Interviewer: The surface this nanobody covers is a largely helical face of bacterial ribosome hibernation promoting factor, where charged side chains lie among hydrophobic ones.

The target sequence is: MKVELTSRHYEVPDRVKKYVNDEVSKLEKIHSKIVNCKVILDKSKEGEMAEINLHVSQKDFVISETSDDIIKSIDLAVAKMERQLKRFKGKRYSNARAINSRENL

The starting nanobody is: ELQLVESGGGLVQAGGSLTVSCAASGRNFGLYVLGWSRQAPGKERELVAVISKDGKTFYADTVKGRFTISRDNAKNTLYLQMNSLKPEDTAMYYCAARGPFRSSFNYWGQGTQVTVSG

Co-folded model of the target and the binder:
Amino acid sequence: MKVELTSRHYEVPDRVKKYVNDEVSKLEKIHSKIVNCKVILDKSKEGEMAEINLHVSQKDFVISETSDDIIKSIDLAVAKMERQLKRFKGKRYSNARAINSRENL
Amino acid sequence: ELQLVESGGGLVQAGGSLTVSCAASGRNFGLYVLGWSRQAPGKERELVAVISKDGKTFYADTVKGRFTISRDNAKNTLYLQMNSLKPEDTAMYYCAARGPFRSSFNYWGQGTQVTVSG
Repeated sequence: MKVELTSRHYEVPDRVKKYVNDEVSKLEKIHSKIVNCKVILDKSKEGEMAEINLHVSQKDFVISETSDDIIKSIDLAVAKMERQLKRFKGKRYSNARAINSRENL
Repeated sequence: ELQLVESGGGLVQAGGSLTVSCAASGRNFGLYVLGWSRQAPGKERELVAVISKDGKTFYADTVKGRFTISRDNAKNTLYLQMNSLKPEDTAMYYCAARGPFRSSFNYWGQGTQVTVSG
């Protein structure tokens, strides 16, 4: 998986860059067919935003989280992306059995 | 990627003491919330102790007063000092980590066995 990090309106500290790489690399353990991952970090008057664009086969997953802390926004975005990937993987292997929409991401 | 490796497990008599350690490789160790979980054969994994990035600690009631969690961010190492050990403490002990705003641990080690006899 190739990870591209883009920032708007500020210089991203090295510690944050490395945190992003560590956290998004975990996504490959959930799904091995991830083509690329694009991460956008932004600081604006609305807050500190982290957006993750994930391309898997022919499907795109986009999560955007904004909060008062960029690490918090990264944590929330990655957690939601993990849930969406688990739902996607589960649909491929369990479609013939049962659908549990309350647990789908 | 943060990688976690436990060590220091072994056989100890009831009433004895043992320290297990977790070495972390990777960067940003100081950003993570760290913890210890344990799993006895045939039982569910249970959370034993947690330490925040700022050093705040939490313990399961079953180990409170006997176990001490600590971290050394300069050495990228997490410790669990276990005193007054009981046969019920026999388990595989796992090191764990999570981002400060995650709800669950997402980095895990392979474990170190602690066996308490007597």

How do the two meet?

Designer: The binder's CDR1 loop lies against target Arg15, Lys18 and Tyr19, while CDR3 spans the helical stretches around target Glu23 and Asp75. Numbering runs sequentially along each chain, without an antibody scheme. All structures and outcomes here are computed, and none is measured.

Interviewer: The starting design is our incumbent, the best so far. Its Gly99, in CDR3, just grazes target Tyr19 and Asp75. Does the Gly99 to His variant hold on as well as before?

Designer: No, it is predicted to hold on far less well. No reliable bound arrangement emerges. Glycine has no side chain, so a ring here may crowd the interface or disturb the loop's shape.

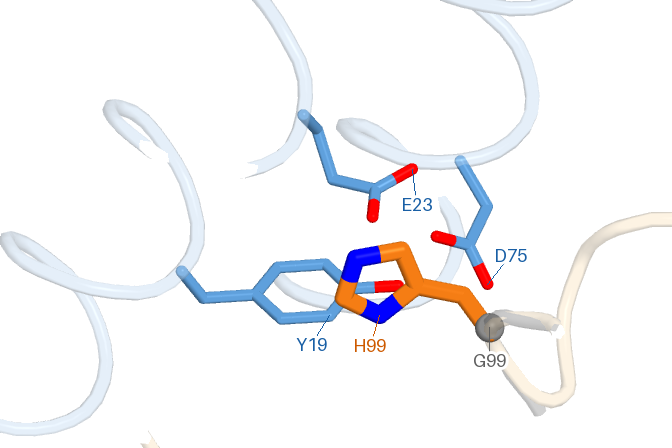
Gly99 to His on the earlier pose, with the old residue gray, the new one orange, and target Tyr19, Glu23 and Asp75 blue. Each close-up shows one of several predicted models, with close polar atoms joined by dashes; the text goes by what most predictions agree on, which may be fewer bonds.

Interviewer: Next door, binder Pro100 rests against target Ile71. Were the binder to carry Pro100 to Leu, how would it fare?

Designer: Likely far worse than the incumbent, with no dependable placement predicted. Leucine is hydrophobic too, but it lacks the ring that restrains proline's backbone, and that restraint may help shape CDR3.

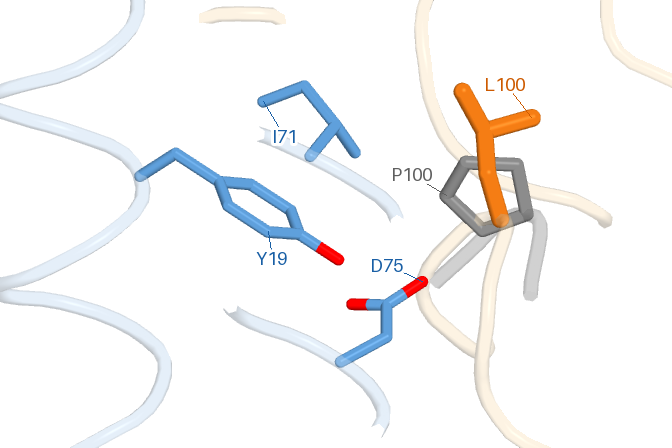
Pro100 to Leu on the earlier pose, near target Tyr19, Ile71 and Asp75.

Interviewer: Tyr107 in CDR3 lies against target Glu23 and Lys26, hydrogen bonding to Glu23 and the backbone of Asp22. How does Tyr107 to Phe compare with the incumbent in affinity?

Designer: It falls far short in the prediction, and its position on the target is uncertain. Only the hydroxyl is removed, which suggests that its hydrogen bonds matter and the ring alone is insufficient.

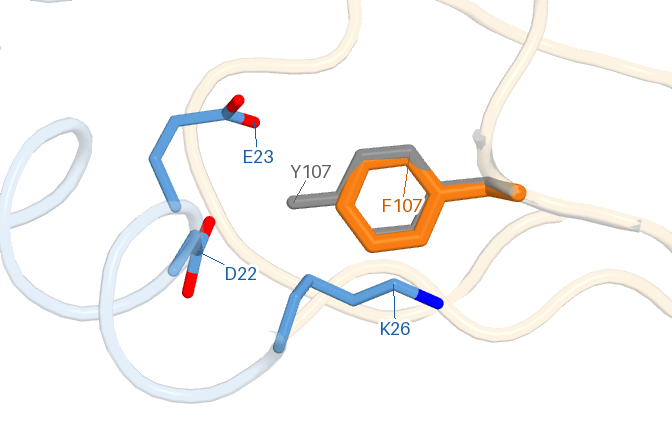
Tyr107 to Phe on the earlier pose, beside target Asp22, Glu23 and Lys26.

Interviewer: In CDR1, Asn28 hydrogen bonds to the backbone of target Arg15, and Tyr32 leans on target Tyr19. Tighter or looser binding after Asn28 to Arg with Tyr32 to Phe?

Designer: Much looser, as modelled, with no convincing complex. The arginine might be repelled by target Arg15 and Lys18, but the two replacements cannot be judged separately.

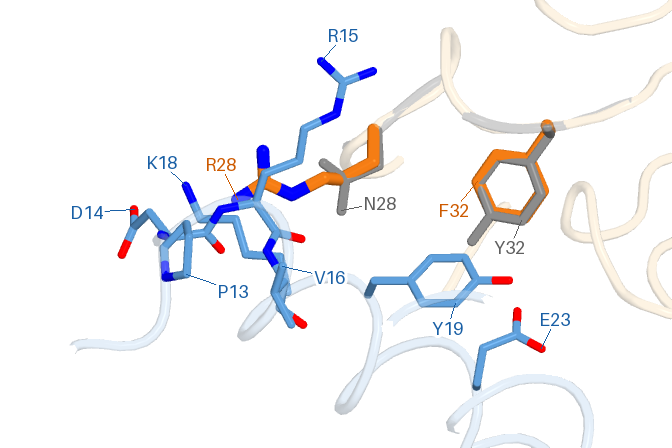
Asn28 to Arg and Tyr32 to Phe on the earlier pose, with target Arg15, Lys18 and Tyr19.

Interviewer: Back at binder Gly99, lightly touching target Tyr19 and Asp75, which direction does affinity move with Gly99 to Met?

Designer: Sharply downward, by prediction, and the binder cannot be placed with confidence. A flexible chain fares as poorly as histidine's ring, so there may be little room for either.

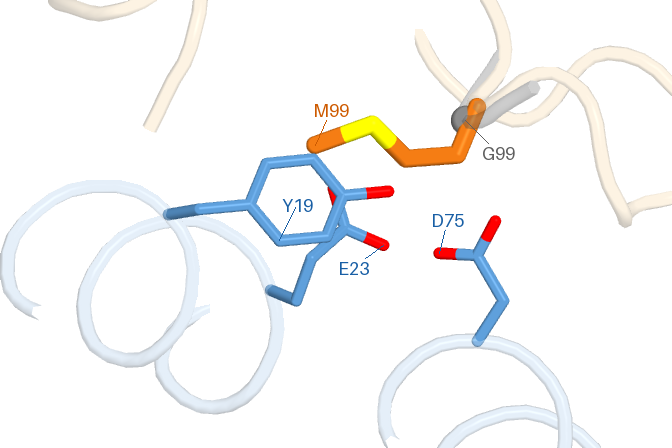
Gly99 to Met on the earlier pose, near target Tyr19, Glu23 and Asp75.

Interviewer: In CDR2, neither Gly55 nor Phe58 has a steady target contact. Does a variant with Gly55 to Asp and Phe58 to Lys hold on as well?

Designer: Yes, and even better, the prediction says, so both replacements carry forward in a new incumbent. Lys58 lies against target Leu105, the chain's last residue, while Asp55 has no lasting partner. Binder Arg27 also trades an unfavorable approach to target Lys18 for a salt bridge with target Asp22. Those contacts may explain the gain, though neither replacement can take sole credit.

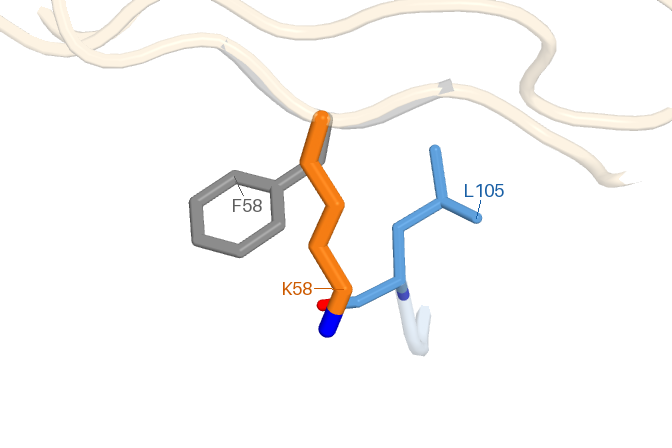
Phe58 to Lys beside target Leu105, with the earlier binder laid onto the variant's pose.

Interviewer: In this incumbent, Pro100 touches both Tyr19 and Ile71 of the target. How would the binder fare with Pro100 to Ala?

Designer: It is predicted to fare worse. Alanine makes a backbone hydrogen bond to target Asp75 but loses proline's packing, and binder Asn106 loses its backbone hydrogen bond to target Lys26. Proline probably both covers a hydrophobic spot and positions the rest of the loop.

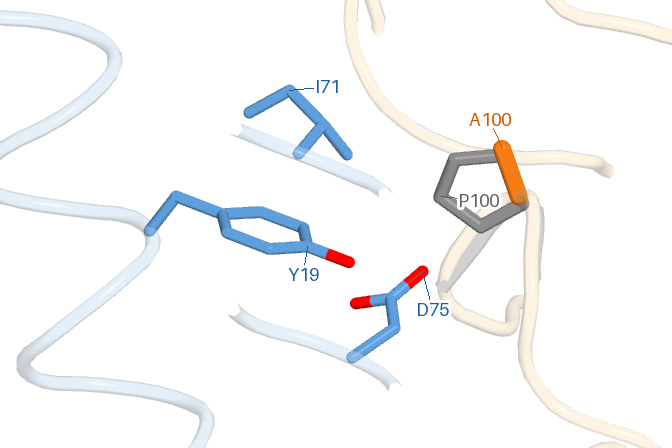
Pro100 to Ala, with target Tyr19, Ile71 and Asp75.

Interviewer: Binder Tyr32 now hydrogen bonds to target Asp22 besides touching Tyr19, and binder Tyr107 engages target Asp22, Glu23 and Lys26. How does Tyr32 to Ile with Tyr107 to His compare?

Designer: Its computed affinity falls short of the incumbent's. Ile32 has no consistent contact, and His107 keeps only the packing against target Lys26. Binder Arg102 also loses its salt bridge to target Glu23. New hydrogen bonds from binder Asn28 and Asn106 apparently fail to compensate, although each replacement's share is unclear.

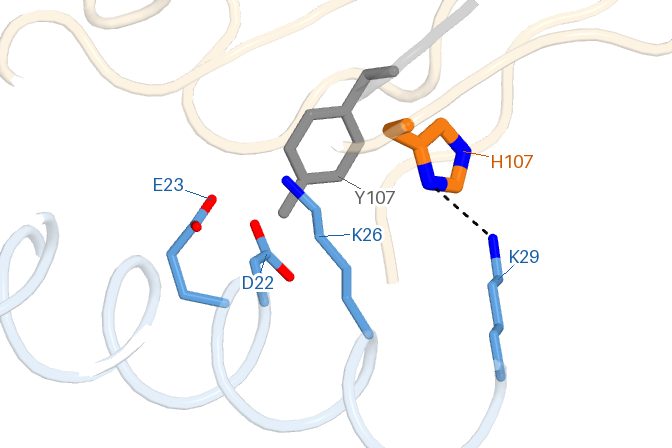
Tyr107 to His, with target Asp22, Glu23, Lys26 and Lys29.

Interviewer: Arg102 in CDR3 forms salt bridges with target Glu23 and Glu82 and lies along Asp75 and Ala79. Tighter or looser after Arg102 to Tyr?

Designer: Far looser is the prediction, with no trustworthy binding geometry. Arginine's positive tip can link acidic groups on two helices, a job that neutral tyrosine presumably cannot do.

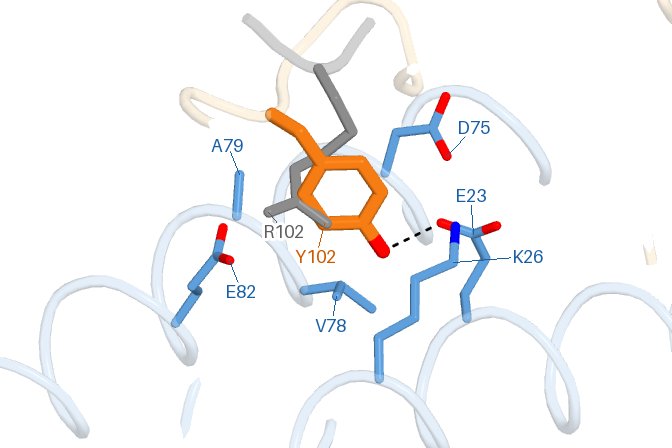
Binder Arg102 to Tyr, among target Glu23, Asp75, Ala79 and Glu82.

Interviewer: Binder Lys58 touches target Leu105, and Pro100 meets target Tyr19 and Ile71. Where does affinity move with Lys58 to Phe plus Pro100 to Arg?

Designer: Steeply downward, as computed. Phe58 has no steady contact, while Arg100 gains a salt bridge to target Asp69 and a backbone hydrogen bond to Asp75. These polar contacts seem unable to repay the packing lost at the two positions.

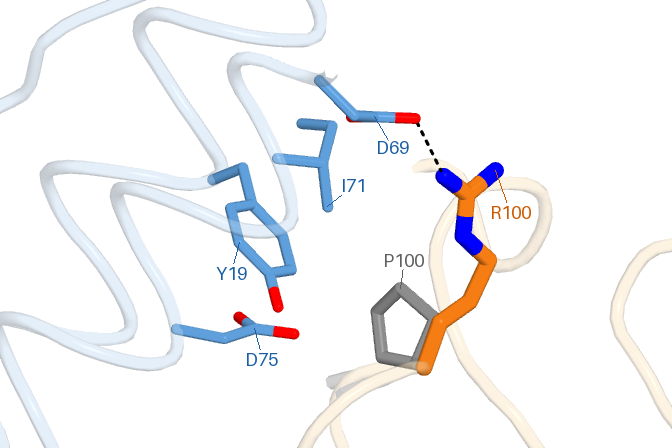
Pro100 to Arg, with target Tyr19, Asp69, Ile71 and Asp75.

Interviewer: Take binder Tyr32 alone, with its contacts to target Tyr19 and Asp22. Does the Tyr32 to Leu variant keep as good a hold?

Designer: No, it is expected to hold on less well. Leucine only brushes target Tyr19, and its side chain cannot hydrogen bond, so it seems to give up tyrosine's contacts for nothing in return.

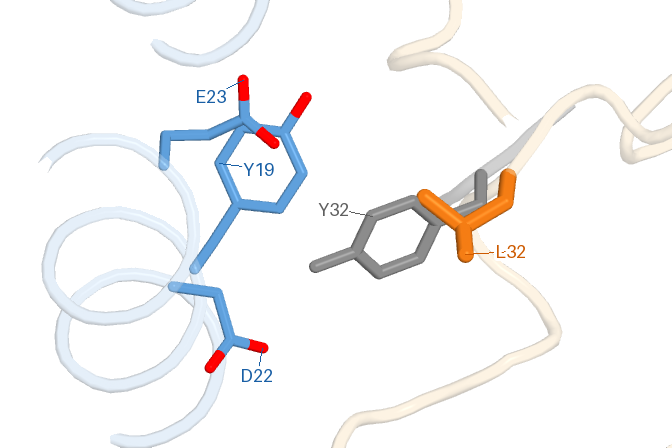
Tyr32 to Leu, near target Tyr19, Asp22 and Glu23.

Interviewer: Starting from those same contacts, how would the binder fare with Tyr32 to Pro?

Designer: Likely worse than the incumbent, according to the prediction. Proline makes no persistent contact with the target, and its constrained backbone may also suit this part of CDR1 poorly.

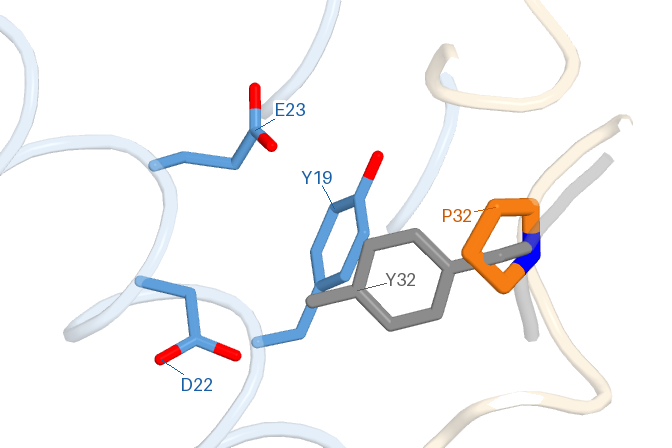
Tyr32 to Pro, near target Tyr19, Asp22 and Glu23.

Interviewer: And how does Tyr32 to Asn, at that same site beside target Tyr19 and Asp22, compare in affinity?

Designer: It is predicted to outperform the incumbent by a wide margin and takes its place, keeping Asp55 and Lys58. Asn32 only skims target Tyr19, but binder Arg27 now settles against that ring, while binder Tyr107 loses its hydrogen bond to the backbone of target Asp22. The contacts do not explain so large a gain. Perhaps a small polar residue lets CDR1 settle in a way that leucine and proline do not.

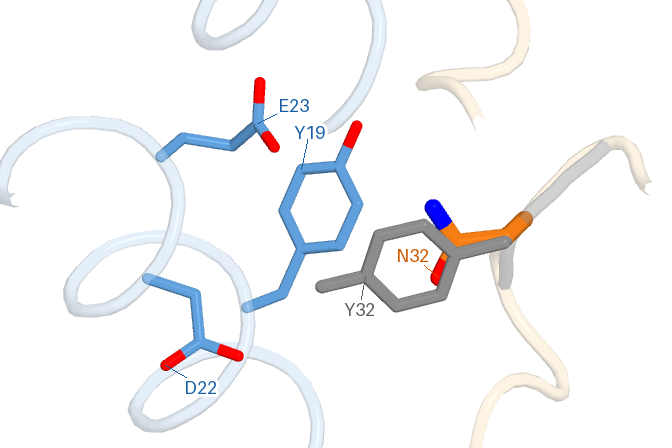
Tyr32 to Asn, near target Tyr19, Asp22 and Glu23.

Interviewer: In CDR3, Gly99 still grazes target Tyr19 and Asp75, and Ser104 just reaches target Glu103. Tighter or looser after Gly99 to Arg with Ser104 to Gly?

Designer: Much looser in the prediction, which yields no well-defined complex. Crowding at position 99 would fit the histidine and methionine results, although added flexibility at 104 could contribute.

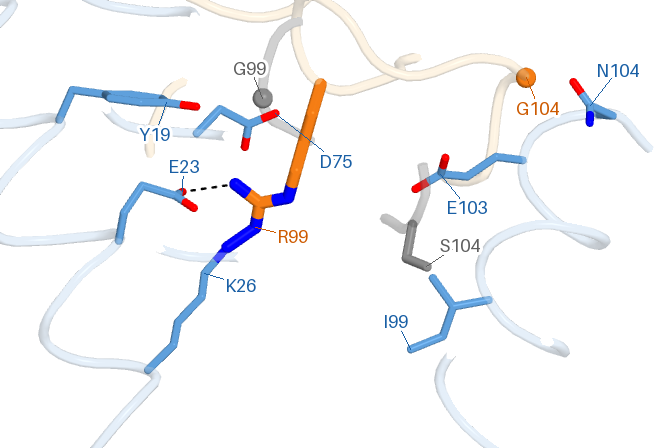
Gly99 to Arg and Ser104 to Gly, with target Tyr19, Glu23, Asp75 and Glu103.

Interviewer: Binder Asn106 hydrogen bonds to target Glu23 and has a backbone hydrogen bond to Lys26. Which way does affinity move when Asn106 to Glu accompanies Gly99 to Arg, beside target Tyr19 and Asp75?

Designer: A long way downward, as modelled, again without a reliable placement. Glutamate might be repelled by target Glu23, but the bulk at binder position 99 could be enough by itself.

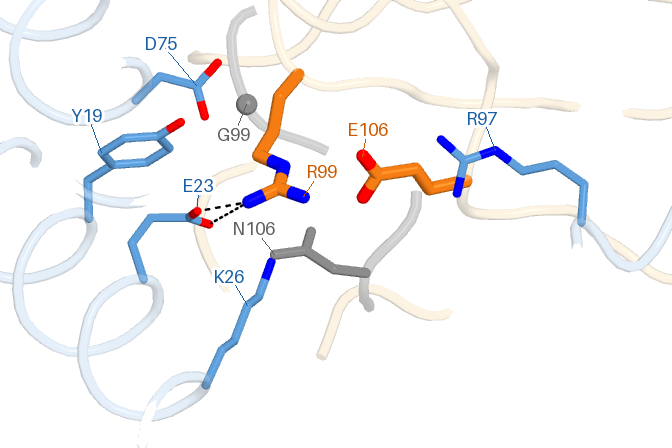
Gly99 to Arg and Asn106 to Glu, with target Tyr19, Glu23, Lys26 and Asp75.

Interviewer: Binder Asn32 skims target Tyr19, and Phe105 in CDR3 makes a backbone hydrogen bond to target Glu103. With Asn32 to Ile and Phe105 to His, does the binder hold on as well?

Designer: No, its predicted hold is far weaker, and where it would sit is unclear. Giving up Asn32 is a plausible cause. Histidine could in principle keep a backbone bond, but its effect is not isolated.

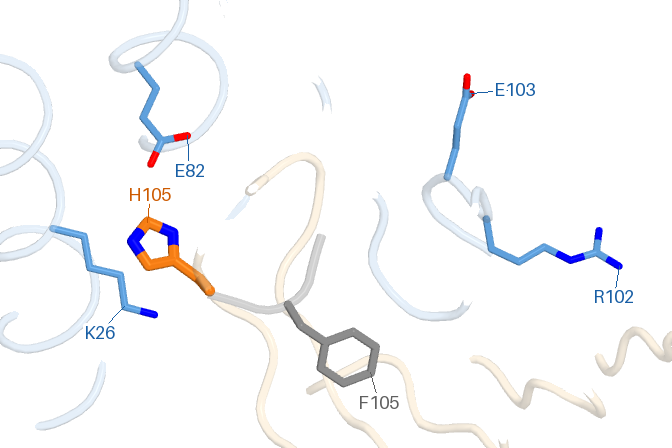
Binder Phe105 to His, with target Lys26, Glu82, Arg102 and Glu103.

Interviewer: Phe101 in CDR3 nestles among target Asp69, Ile71, Lys72 and Asp75, with a backbone hydrogen bond to Asp75. How would the binder fare with Phe101 to Met?

Designer: Likely far worse, with no credible bound arrangement predicted. A broad, rigid ring probably covers the isoleucine and the carbon portions of its charged neighbors better than flexible methionine can.

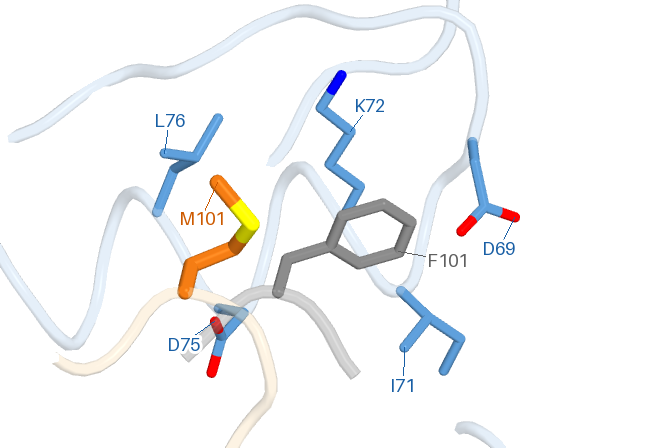
Phe101 to Met, among target Asp69, Ile71, Lys72 and Asp75.

Interviewer: Which design ranks highest overall?

Designer: The one carrying Tyr32 to Asn, Gly55 to Asp and Phe58 to Lys. It is predicted to bind far better than the start, with a confidently modelled interface.

Its sequence is: ELQLVESGGGLVQAGGSLTVSCAASGRNFGLNVLGWSRQAPGKERELVAVISKDDKTKYADTVKGRFTISRDNAKNTLYLQMNSLKPEDTAMYYCAARGPFRSSFNYWGQGTQVTVSG

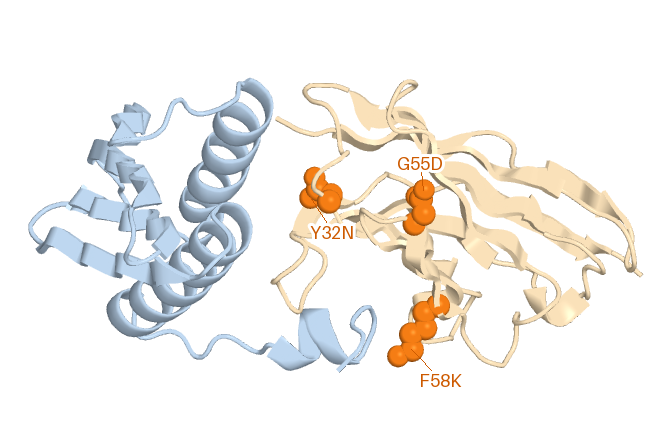
The whole final complex, with the target pale blue, the binder pale orange, and the side chains that differ from the start as orange spheres.

Interviewer: What does this target want from a binder?

Designer: The predictions favor a CDR3 that fits closely across the helices. That means Gly99 where space appears scarce, Pro100 against target Ile71, and the Phe101 ring on the patch around target Lys72 and Asp75. Positive Arg102 links target Glu23 and Glu82, and Tyr107 offers its hydroxyl to target Glu23. Binder Phe105 and Asn106 add hydrogen bonds, though neither is varied alone.

In CDR1, they favor small, polar Asn32, with binder Arg27 and Leu31 covering target Tyr19 and Arg27 pairing with target Asp22. In CDR2, Asp55 and Lys58 are favored as a pair.

They argue against bulk at binder position 99, leucine or proline at 32, and removing the proline at 100, the ring at 101, the charge at 102 or the hydroxyl at 107. Even a conservative replacement can be costly in this CDR3, and a new salt bridge need not make up for lost packing.